Designing a minibinder against a DUF2778 domain-containing protein

How can a small helical protein grip a surface where oily side chains lie among charged ones? This site on a DUF2778 domain-containing protein spans helices, strands and loops, mixing aromatic rings and leucines with arginines and aspartate. Covering nonpolar surface is generally favorable, but polar groups that lose their water need new partners.

The target sequence is MYYKNMGADLGFNILEQTLNGEIDGVSISAHAVSGGRAGSKAPGAENPILANNPYLTSVKKQGKRAGGPLIMGLYTLRTHEKRANWIRLIPYADNRMRGRAGFAIHGRGARGSDGCIVPTDFNVVKLLHSLVASREASGAAAPILAVYAVGDFDVLDRRLAEWSATA

The starting binder, 78 residues long, is SLEALLYIRRKYRKVQSGELPSIELENIYFEVMEEIRKEKKSDEEIIELFKELFREKASEVKFSEEERKKIEELLSLL

Structure prediction before any mutation:
Amino acid sequence: MYYKNMGADLGFNILEQTLNGEIDGVSISAHAVSGGRAGSKAPGAENPILANNPYLTSVKKQGKRAGGPLIMGLYTLRTHEKRANWIRLIPYADNRMRGRAGFAIHGRGARGSDGCIVPTDFNVVKLLHSLVASREASGAAAPILAVYAVGDFDVLDRRLAEWSATA
Amino acid sequence: SLEALLYIRRKYRKVQSGELPSIELENIYFEVMEEIRKEKKSDEEIIELFKELFREKASEVKFSEEERKKIEELLSLL
Repeated sequence: MYYKNMGADLGFNILEQTLNGEIDGVSISAHAVSGGRAGSKAPGAENPILANNPYLTSVKKQGKRAGGPLIMGLYTLRTHEKRANWIRLIPYADNRMRGRAGFAIHGRGARGSDGCIVPTDFNVVKLLHSLVASREASGAAAPILAVYAVGDFDVLDRRLAEWSATA
Repeated sequence: SLEALLYIRRKYRKVQSGELPSIELENIYFEVMEEIRKEKKSDEEIIELFKELFREKASEVKFSEEERKKIEELLSLL
């Protein structure tokens, strides 16, 4: 597991769209989308060119344009003081966030995000919230998330080609 | 063109020799690739622009000696 080599409890692989790991003996294995919010279009998937495309991690939301996926790096997970089922992603100080901020794991259906990680199964969000809250209540260290892009070279070639065609 | 971008990607992966790069190096690579895609330039100009931008951004980060060697190898191969 790539994220374990980075000392993390969870990994989000942007390219494979997978959130995997273990917190306090509870396994997490889920599909999730980052970036590519489709706007006000009919119900459906995120923008497939922007979402989960590692070549677009520097693209931040501007007006109505959706941002790209979450920037690769290490994050700690914390609850939100006002929002239930909203898991804040606190970047390590050395993450090059490129002026992007305010990231979380949260629900909100299938339309992607402006960079937050959105599991397709909302029960995953509720589970993560409870595990993070339990760590906070006991004074234990916050879980660590590694965000990265690992996968088949052919998949990376296709993602590059897709973006190049829109430019 | 797409051919220049694929050429750069192949060389970048070649210097990795099957190893996974640091997240910081990956971030720089993807950022520069994003920037050069915006340019309407010849393939030779795109490759030279990649080298210029990659060198510039990489200089902002302290890499391990091993990664610095891979960075230098990449710039030499291109």

All structures and changes in affinity here come from evaluating computer models of the complex, not from measurements. Each step makes several swaps in the running best binder, initially the starting design, and is compared with it.

Step 1. What happens with Leu5Phe in helix 1 and Phe30Arg in helix 2?

Prediction: Affinity falls sharply, and the model finds no reliable binding arrangement. Binder Leu5 had rested against target Leu160, and Phe30 against target Pro54, Tyr55 and Met72. A charged arginine probably suits that largely nonpolar patch poorly, though either swap could contribute.

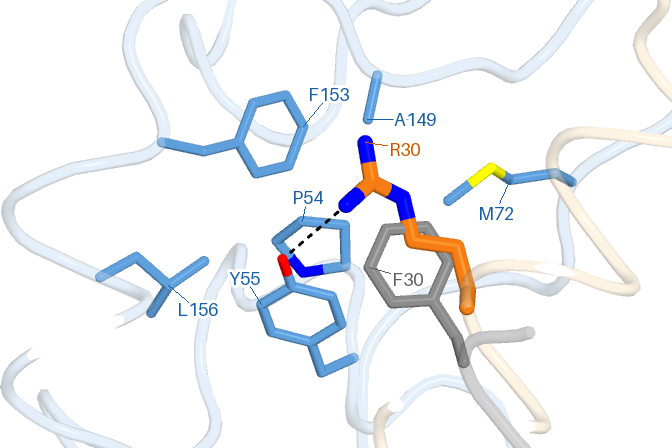
Phe30Arg is shown near target Pro54, Tyr55 and Met72, with the old side chain gray, the new one orange and target residues blue. Dashes in these pictures mark polar contacts in a single prediction; the text follows the consensus of the predictions, so the two can differ.

Step 2. How does the binder fare with Leu5Trp, Glu31Arg, Glu34Gln and Lys38Arg?

Prediction: There is a large fall in computed affinity, and the binder's placement becomes uncertain. In helix 2, Glu31 had formed a salt bridge with target Arg98, so an arginine may turn attraction into repulsion. The swaps also alter Leu5, beside target Leu160, and Glu34, which hydrogen-bonded to target Ser58. Binder Lys38 had no steady partner.

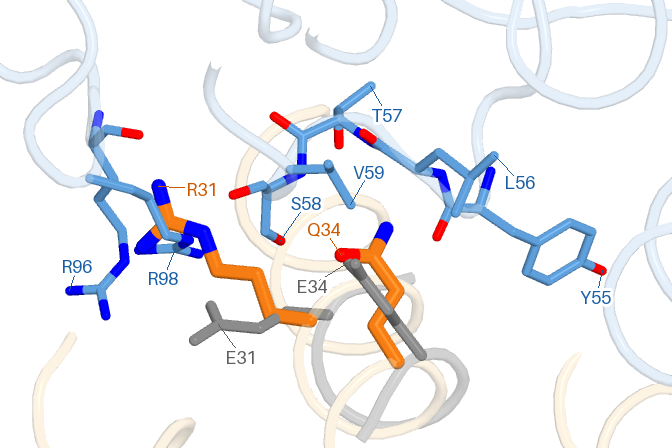
Glu34Gln and Glu31Arg are overlaid on the earlier pose, near target Ser58, Arg96 and Arg98.

Step 3. What follows from Glu24Asp, Tyr29Arg, Glu34Lys and Val61His?

Prediction: Affinity drops steeply, leaving no dependable pose. Binder Tyr29 had both packed against and hydrogen-bonded to target Tyr55, while Glu34 lay against target Leu56, Ser58 and Trp163. Positive side chains may fit neither spot. Binder Glu24 sat near the like-charged target Asp94, and the loop residue Val61 made no lasting contact.

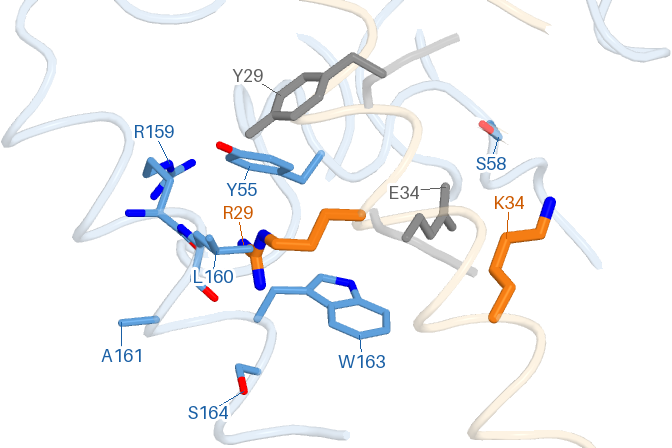
Glu34Lys and Tyr29Arg are placed on the earlier pose beside target Tyr55, Ser58 and Trp163.

Step 4. What do Leu5Asn and Ile28Asp do?

Prediction: Expected affinity falls, and no clear pose emerges. Asparagine is presumably a poorer neighbor for target Leu160 than leucine. Binder Ile28 had no steady target contact, but aspartate there could destabilize helix 2.

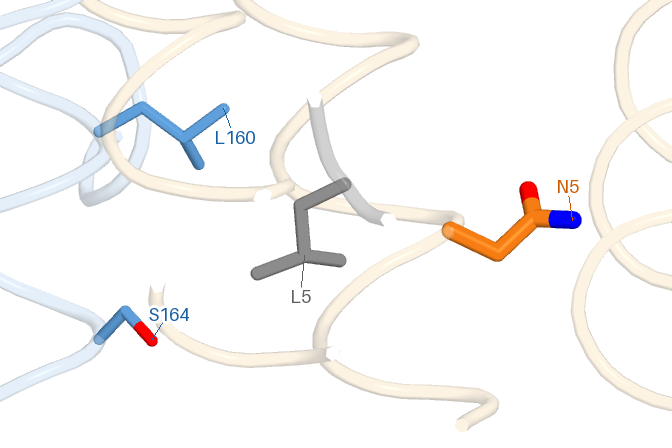
Leu5Asn is superimposed on the earlier pose with target Leu160 and Ser164.

Step 5. Where do Leu6Ile, Arg13Phe, Glu26Asp and Phe30Pro lead?

Prediction: Affinity falls a long way, with no trustworthy pose. Proline removes the ring at binder position 30 and lacks the backbone hydrogen a helix needs, making it a plausible culprit. However, Leu6 had touched target Asp157, Arg13 had lain against target Phe153, and Glu26 had grazed target Met72, so the blame may be shared.

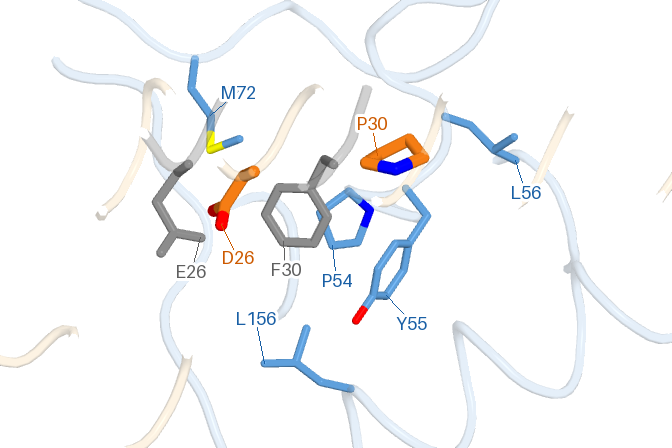
Phe30Pro and Glu26Asp are laid over the earlier pose near target Pro54, Tyr55 and Met72.

Step 6. What about Phe30Met together with Glu60Phe in helix 3?

Prediction: Modelled affinity declines, and the docking is unresolved. Methionine is nonpolar but lacks the flat ring that met target Pro54, Tyr55 and Met72. Phenylalanine at binder position 60 cannot keep the salt bridge to target Arg96. Either loss could matter.

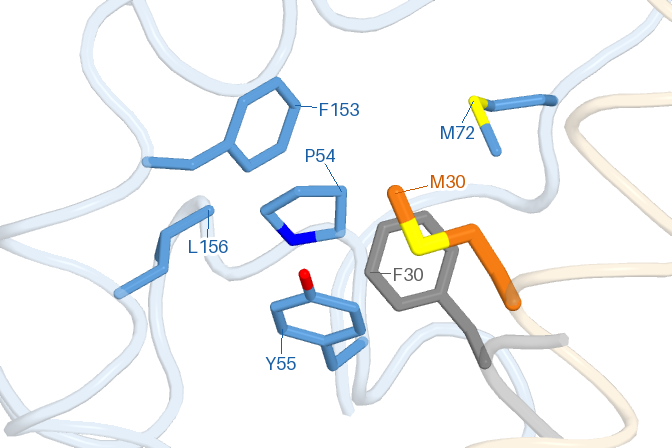
Phe30Met appears with target Pro54, Tyr55 and Met72.

Step 7. Suppose the swaps are Asn27Thr, Phe30Met, Glu31Trp and Arg37Met, all in helix 2?

Prediction: Affinity falls, again without a settled pose. Besides the ring at position 30, the binder gives up the side chains that hydrogen-bonded to the backbone of target Met72 (Asn27), paired with target Arg98 (Glu31) and leaned on target Trp163 and Ser164 (Arg37). Extra nonpolar surface apparently does not compensate.

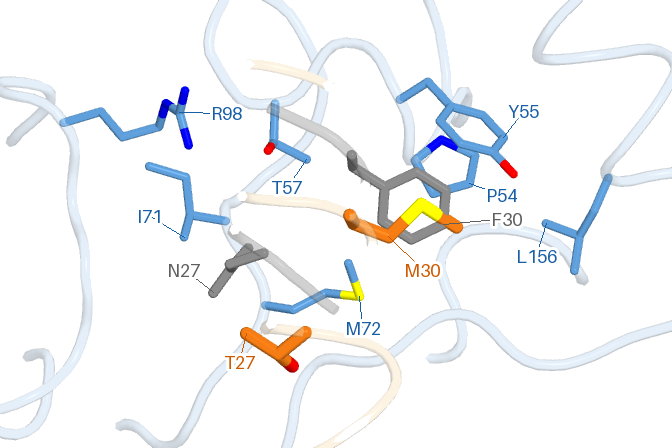
Phe30Met and Asn27Thr are drawn with target Tyr55, Met72 and Arg98.

Step 8. What comes of Leu5Tyr and Phe30Tyr?

Prediction: Affinity rises greatly, and this design becomes the running best. Where Leu5 touched only target Leu160, Tyr5 also reaches target Trp163 and Ser164. Binder Tyr30 keeps the packing partners of Phe30. Tyrosine may suit these spots by combining a broad ring with a tip that tolerates water, though neither swap is tested alone.

Nearby, binder Met33 shifts from target Leu160 to Trp163, and binder Glu34 moves its hydrogen bond from target Ser58 to Trp163. Binder Arg9 loses its salt bridge with target Asp157.

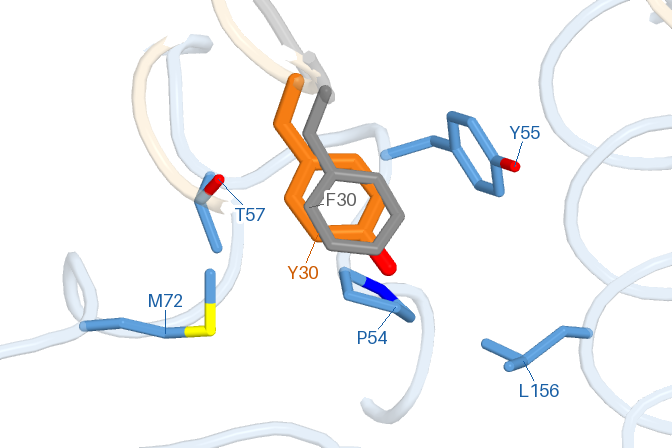
Phe30Tyr is shown among target Pro54, Tyr55 and Met72.

Step 9. How do Leu2Ser and Leu20Trp change things?

Prediction: Computed affinity falls heavily, and the binder cannot be placed with confidence. Leu2, in helix 1, had touched target Ala161, while Leu20, in a loop, nestled against target Tyr2 and Val150. Serine may offer too little nonpolar surface, or tryptophan too much bulk.

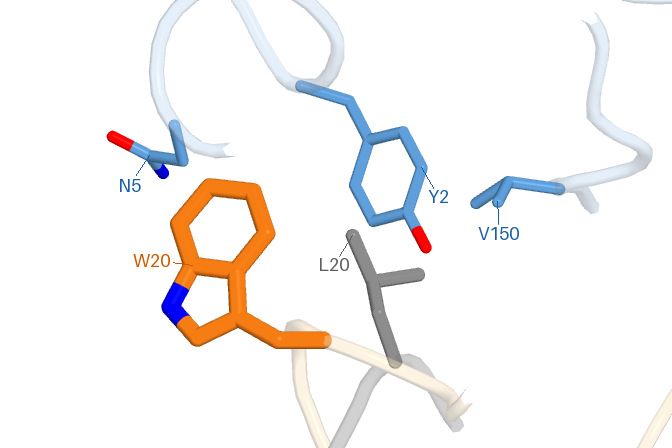
Leu20Trp appears beside target Tyr2, Asn5 and Val150.

Step 10. What is the effect of Arg9Ser and Asn27Glu?

Prediction: A steep fall in affinity follows, with no convincing pose. In the running best, Arg9 of helix 1 lies along target Leu156 and Leu160, which serine is probably too short to reach. Binder Asn27 hydrogen-bonds to the backbone of target Met72, and a charged glutamate side chain cannot donate a hydrogen bond as an amide can.

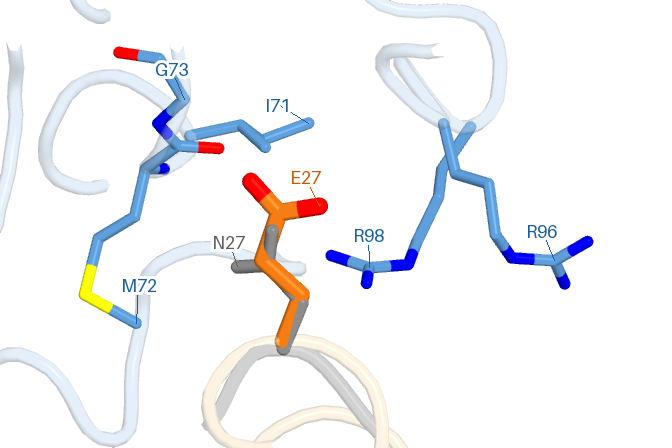
Asn27Glu is overlaid on the earlier pose near target Met72, Arg96 and Arg98.

Step 11. What results from Gln16Leu, Pro21Ala, Tyr30Phe and Glu34Gly?

Prediction: Affinity falls, although the binder keeps a defined pose. Gly34 loses the hydrogen bond to target Trp163 and only brushes target Ser58, and glycine may also loosen helix 2. Binder Phe30 retains the packing partners of Tyr30, Ala21 keeps the backbone hydrogen bond to target Tyr2, and Leu16 loses a faint contact with target Phe153. Binder Leu20 also slips off target Tyr2. Glu34Gly is the likeliest cause, but is not isolated.

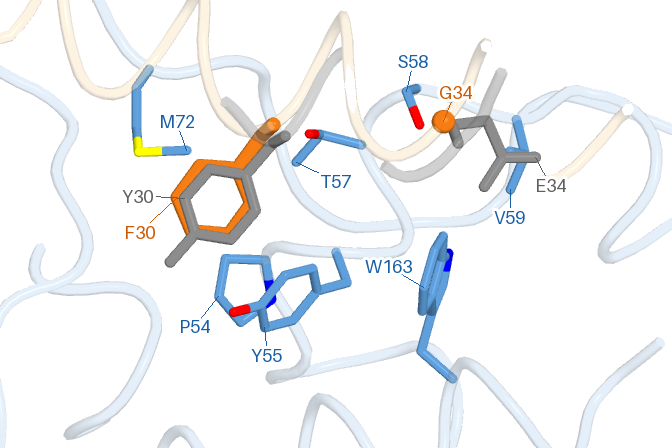
Tyr30Phe and Glu34Gly are shown with target Tyr55, Ser58, Met72 and Trp163.

Step 12. How does the design respond to Ser22Asp and Glu26Gln?

Prediction: Modelled affinity rises, and both swaps enter the running best. In helix 2, Glu26 had simply rested against target Met72, whereas Gln26 hydrogen-bonds to the backbone of target Ala149. The amide supplies a donor that glutamate lacks, which may explain the gain. Binder loop position 22 has no steady contact before or after. Elsewhere, binder Arg9 regains its salt bridge with target Asp157, and Asn27 bonds to the backbone of target Arg96.

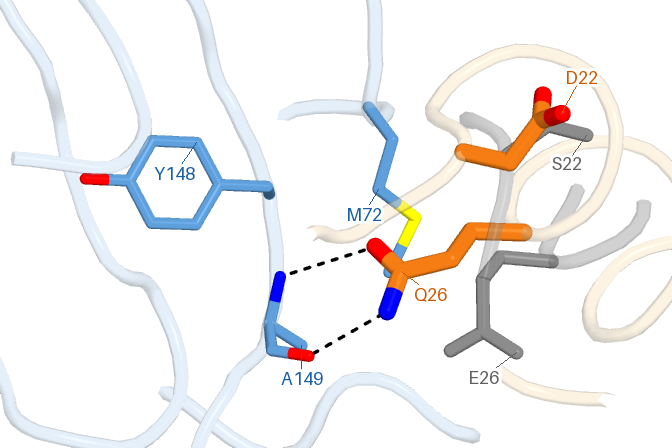
Glu26Gln and Ser22Asp are drawn with target Met72, Tyr148 and Ala149.

Step 13. What do Leu2Tyr and Gln26Ile bring?

Prediction: Affinity drops sharply, and the pose becomes uncertain. An isoleucine side chain cannot hydrogen-bond to target Ala149, and tyrosine may be too large where binder Leu2 met target Ala161.

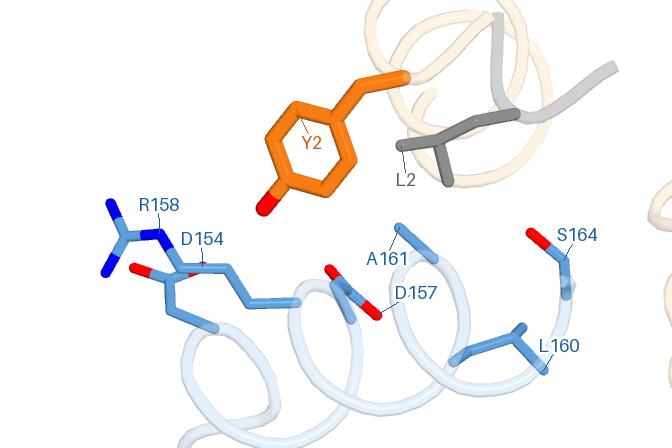
Leu2Tyr appears near target Asp157, Leu160 and Ala161.

Step 14. What happens with Leu6Glu, Asp22Ser, Asp43Asn and Leu74Phe?

Prediction: Expected affinity rises, and the running best takes all four swaps. In helix 1, Glu6 only grazes target Leu160, against which Leu6 had packed. The restored Ser22 lightly touches target Tyr2, while binder positions 43 and 74, in helices 3 and 4, have no steady target contact. These local changes do not explain the gain. It may be indirect, since binder Arg9 now packs against target Leu156, Gln16 meets target Phe153, and Gln26 hydrogen-bonds to target Tyr2.

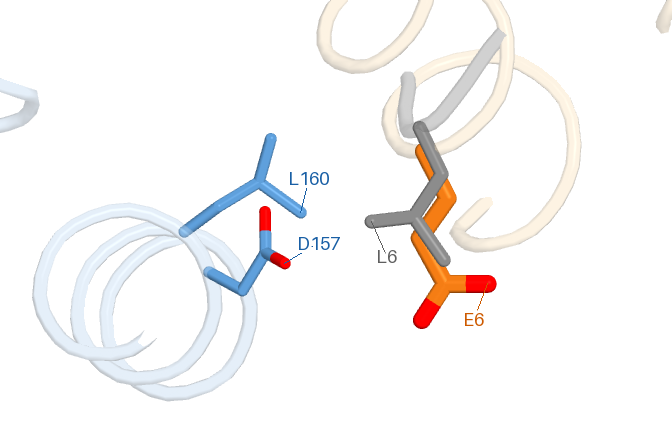
Leu6Glu is shown beside target Asp157 and Leu160.

Step 15. What follows from Tyr5Phe, Arg13Val, Asn27Ile and Tyr29Val?

Prediction: Affinity falls far below that of the running best, with no reliable pose. Each swap strips away a polar group. Binder Arg13 had paired with target Asp157, Asn27 had hydrogen-bonded to target Met72, Arg96 and Arg98, and Tyr29 to target Tyr55. Tyr5 had packed against target Leu160, Trp163 and Ser164. Losing the polar links probably matters, but their shares cannot be separated.

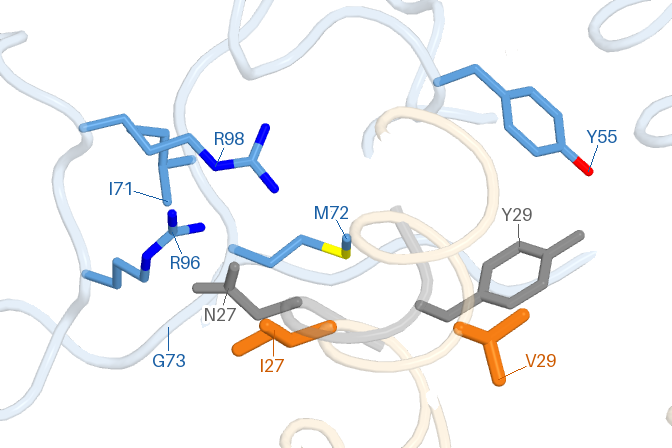
Asn27Ile and Tyr29Val are set on the earlier pose near target Tyr55, Met72, Arg96 and Arg98.

The best design overall comes from step 14, with predicted affinity far above the start. It carries Leu5Tyr, Leu6Glu, Glu26Gln, Phe30Tyr, Asp43Asn and Leu74Phe, and its interface is modelled with confidence.

Its sequence is SLEAYEYIRRKYRKVQSGELPSIELQNIYYEVMEEIRKEKKSNEEIIELFKELFREKASEVKFSEEERKKIEEFLSLL

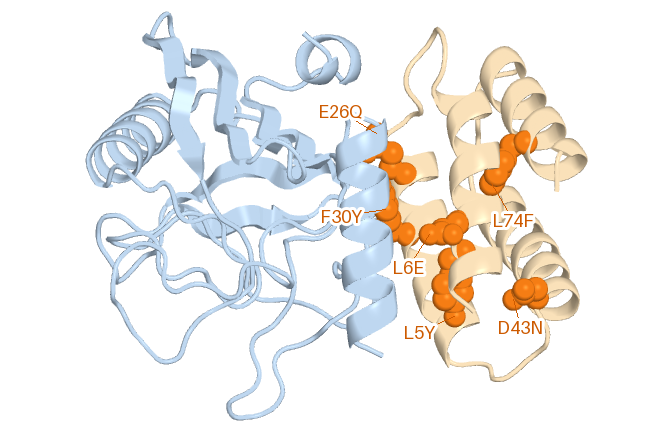
The final complex shows the target in pale blue, the binder in pale orange and side chains that differ from the start as orange spheres.

What does this target want from a binder? The predictions favor tyrosines together at binder positions 5 and 30, one covering target Leu160 and Trp163, the other target Pro54, Tyr55 and Met72. Further packing comes from binder Leu20 and Ile23 near target Tyr2, and from binder Tyr29 and Met33 against target Tyr55.

Around this packing, they favor matched polar groups: amides at binder positions 26 and 27 for the target backbone, arginines at 9 and 13 for target Asp157, glutamates at 31 and 60 near target Arg96 and Arg98, and glutamate at 34 for target Trp163.

The predictions disfavor designs that lose the ring at position 30, put proline or glycine in helix 2, reverse the charge at 31 or 34, replace the leucines at 2 and 20, or trade hydrogen-bonding side chains for oily ones. Because the swaps always come in groups, each preference remains an inference.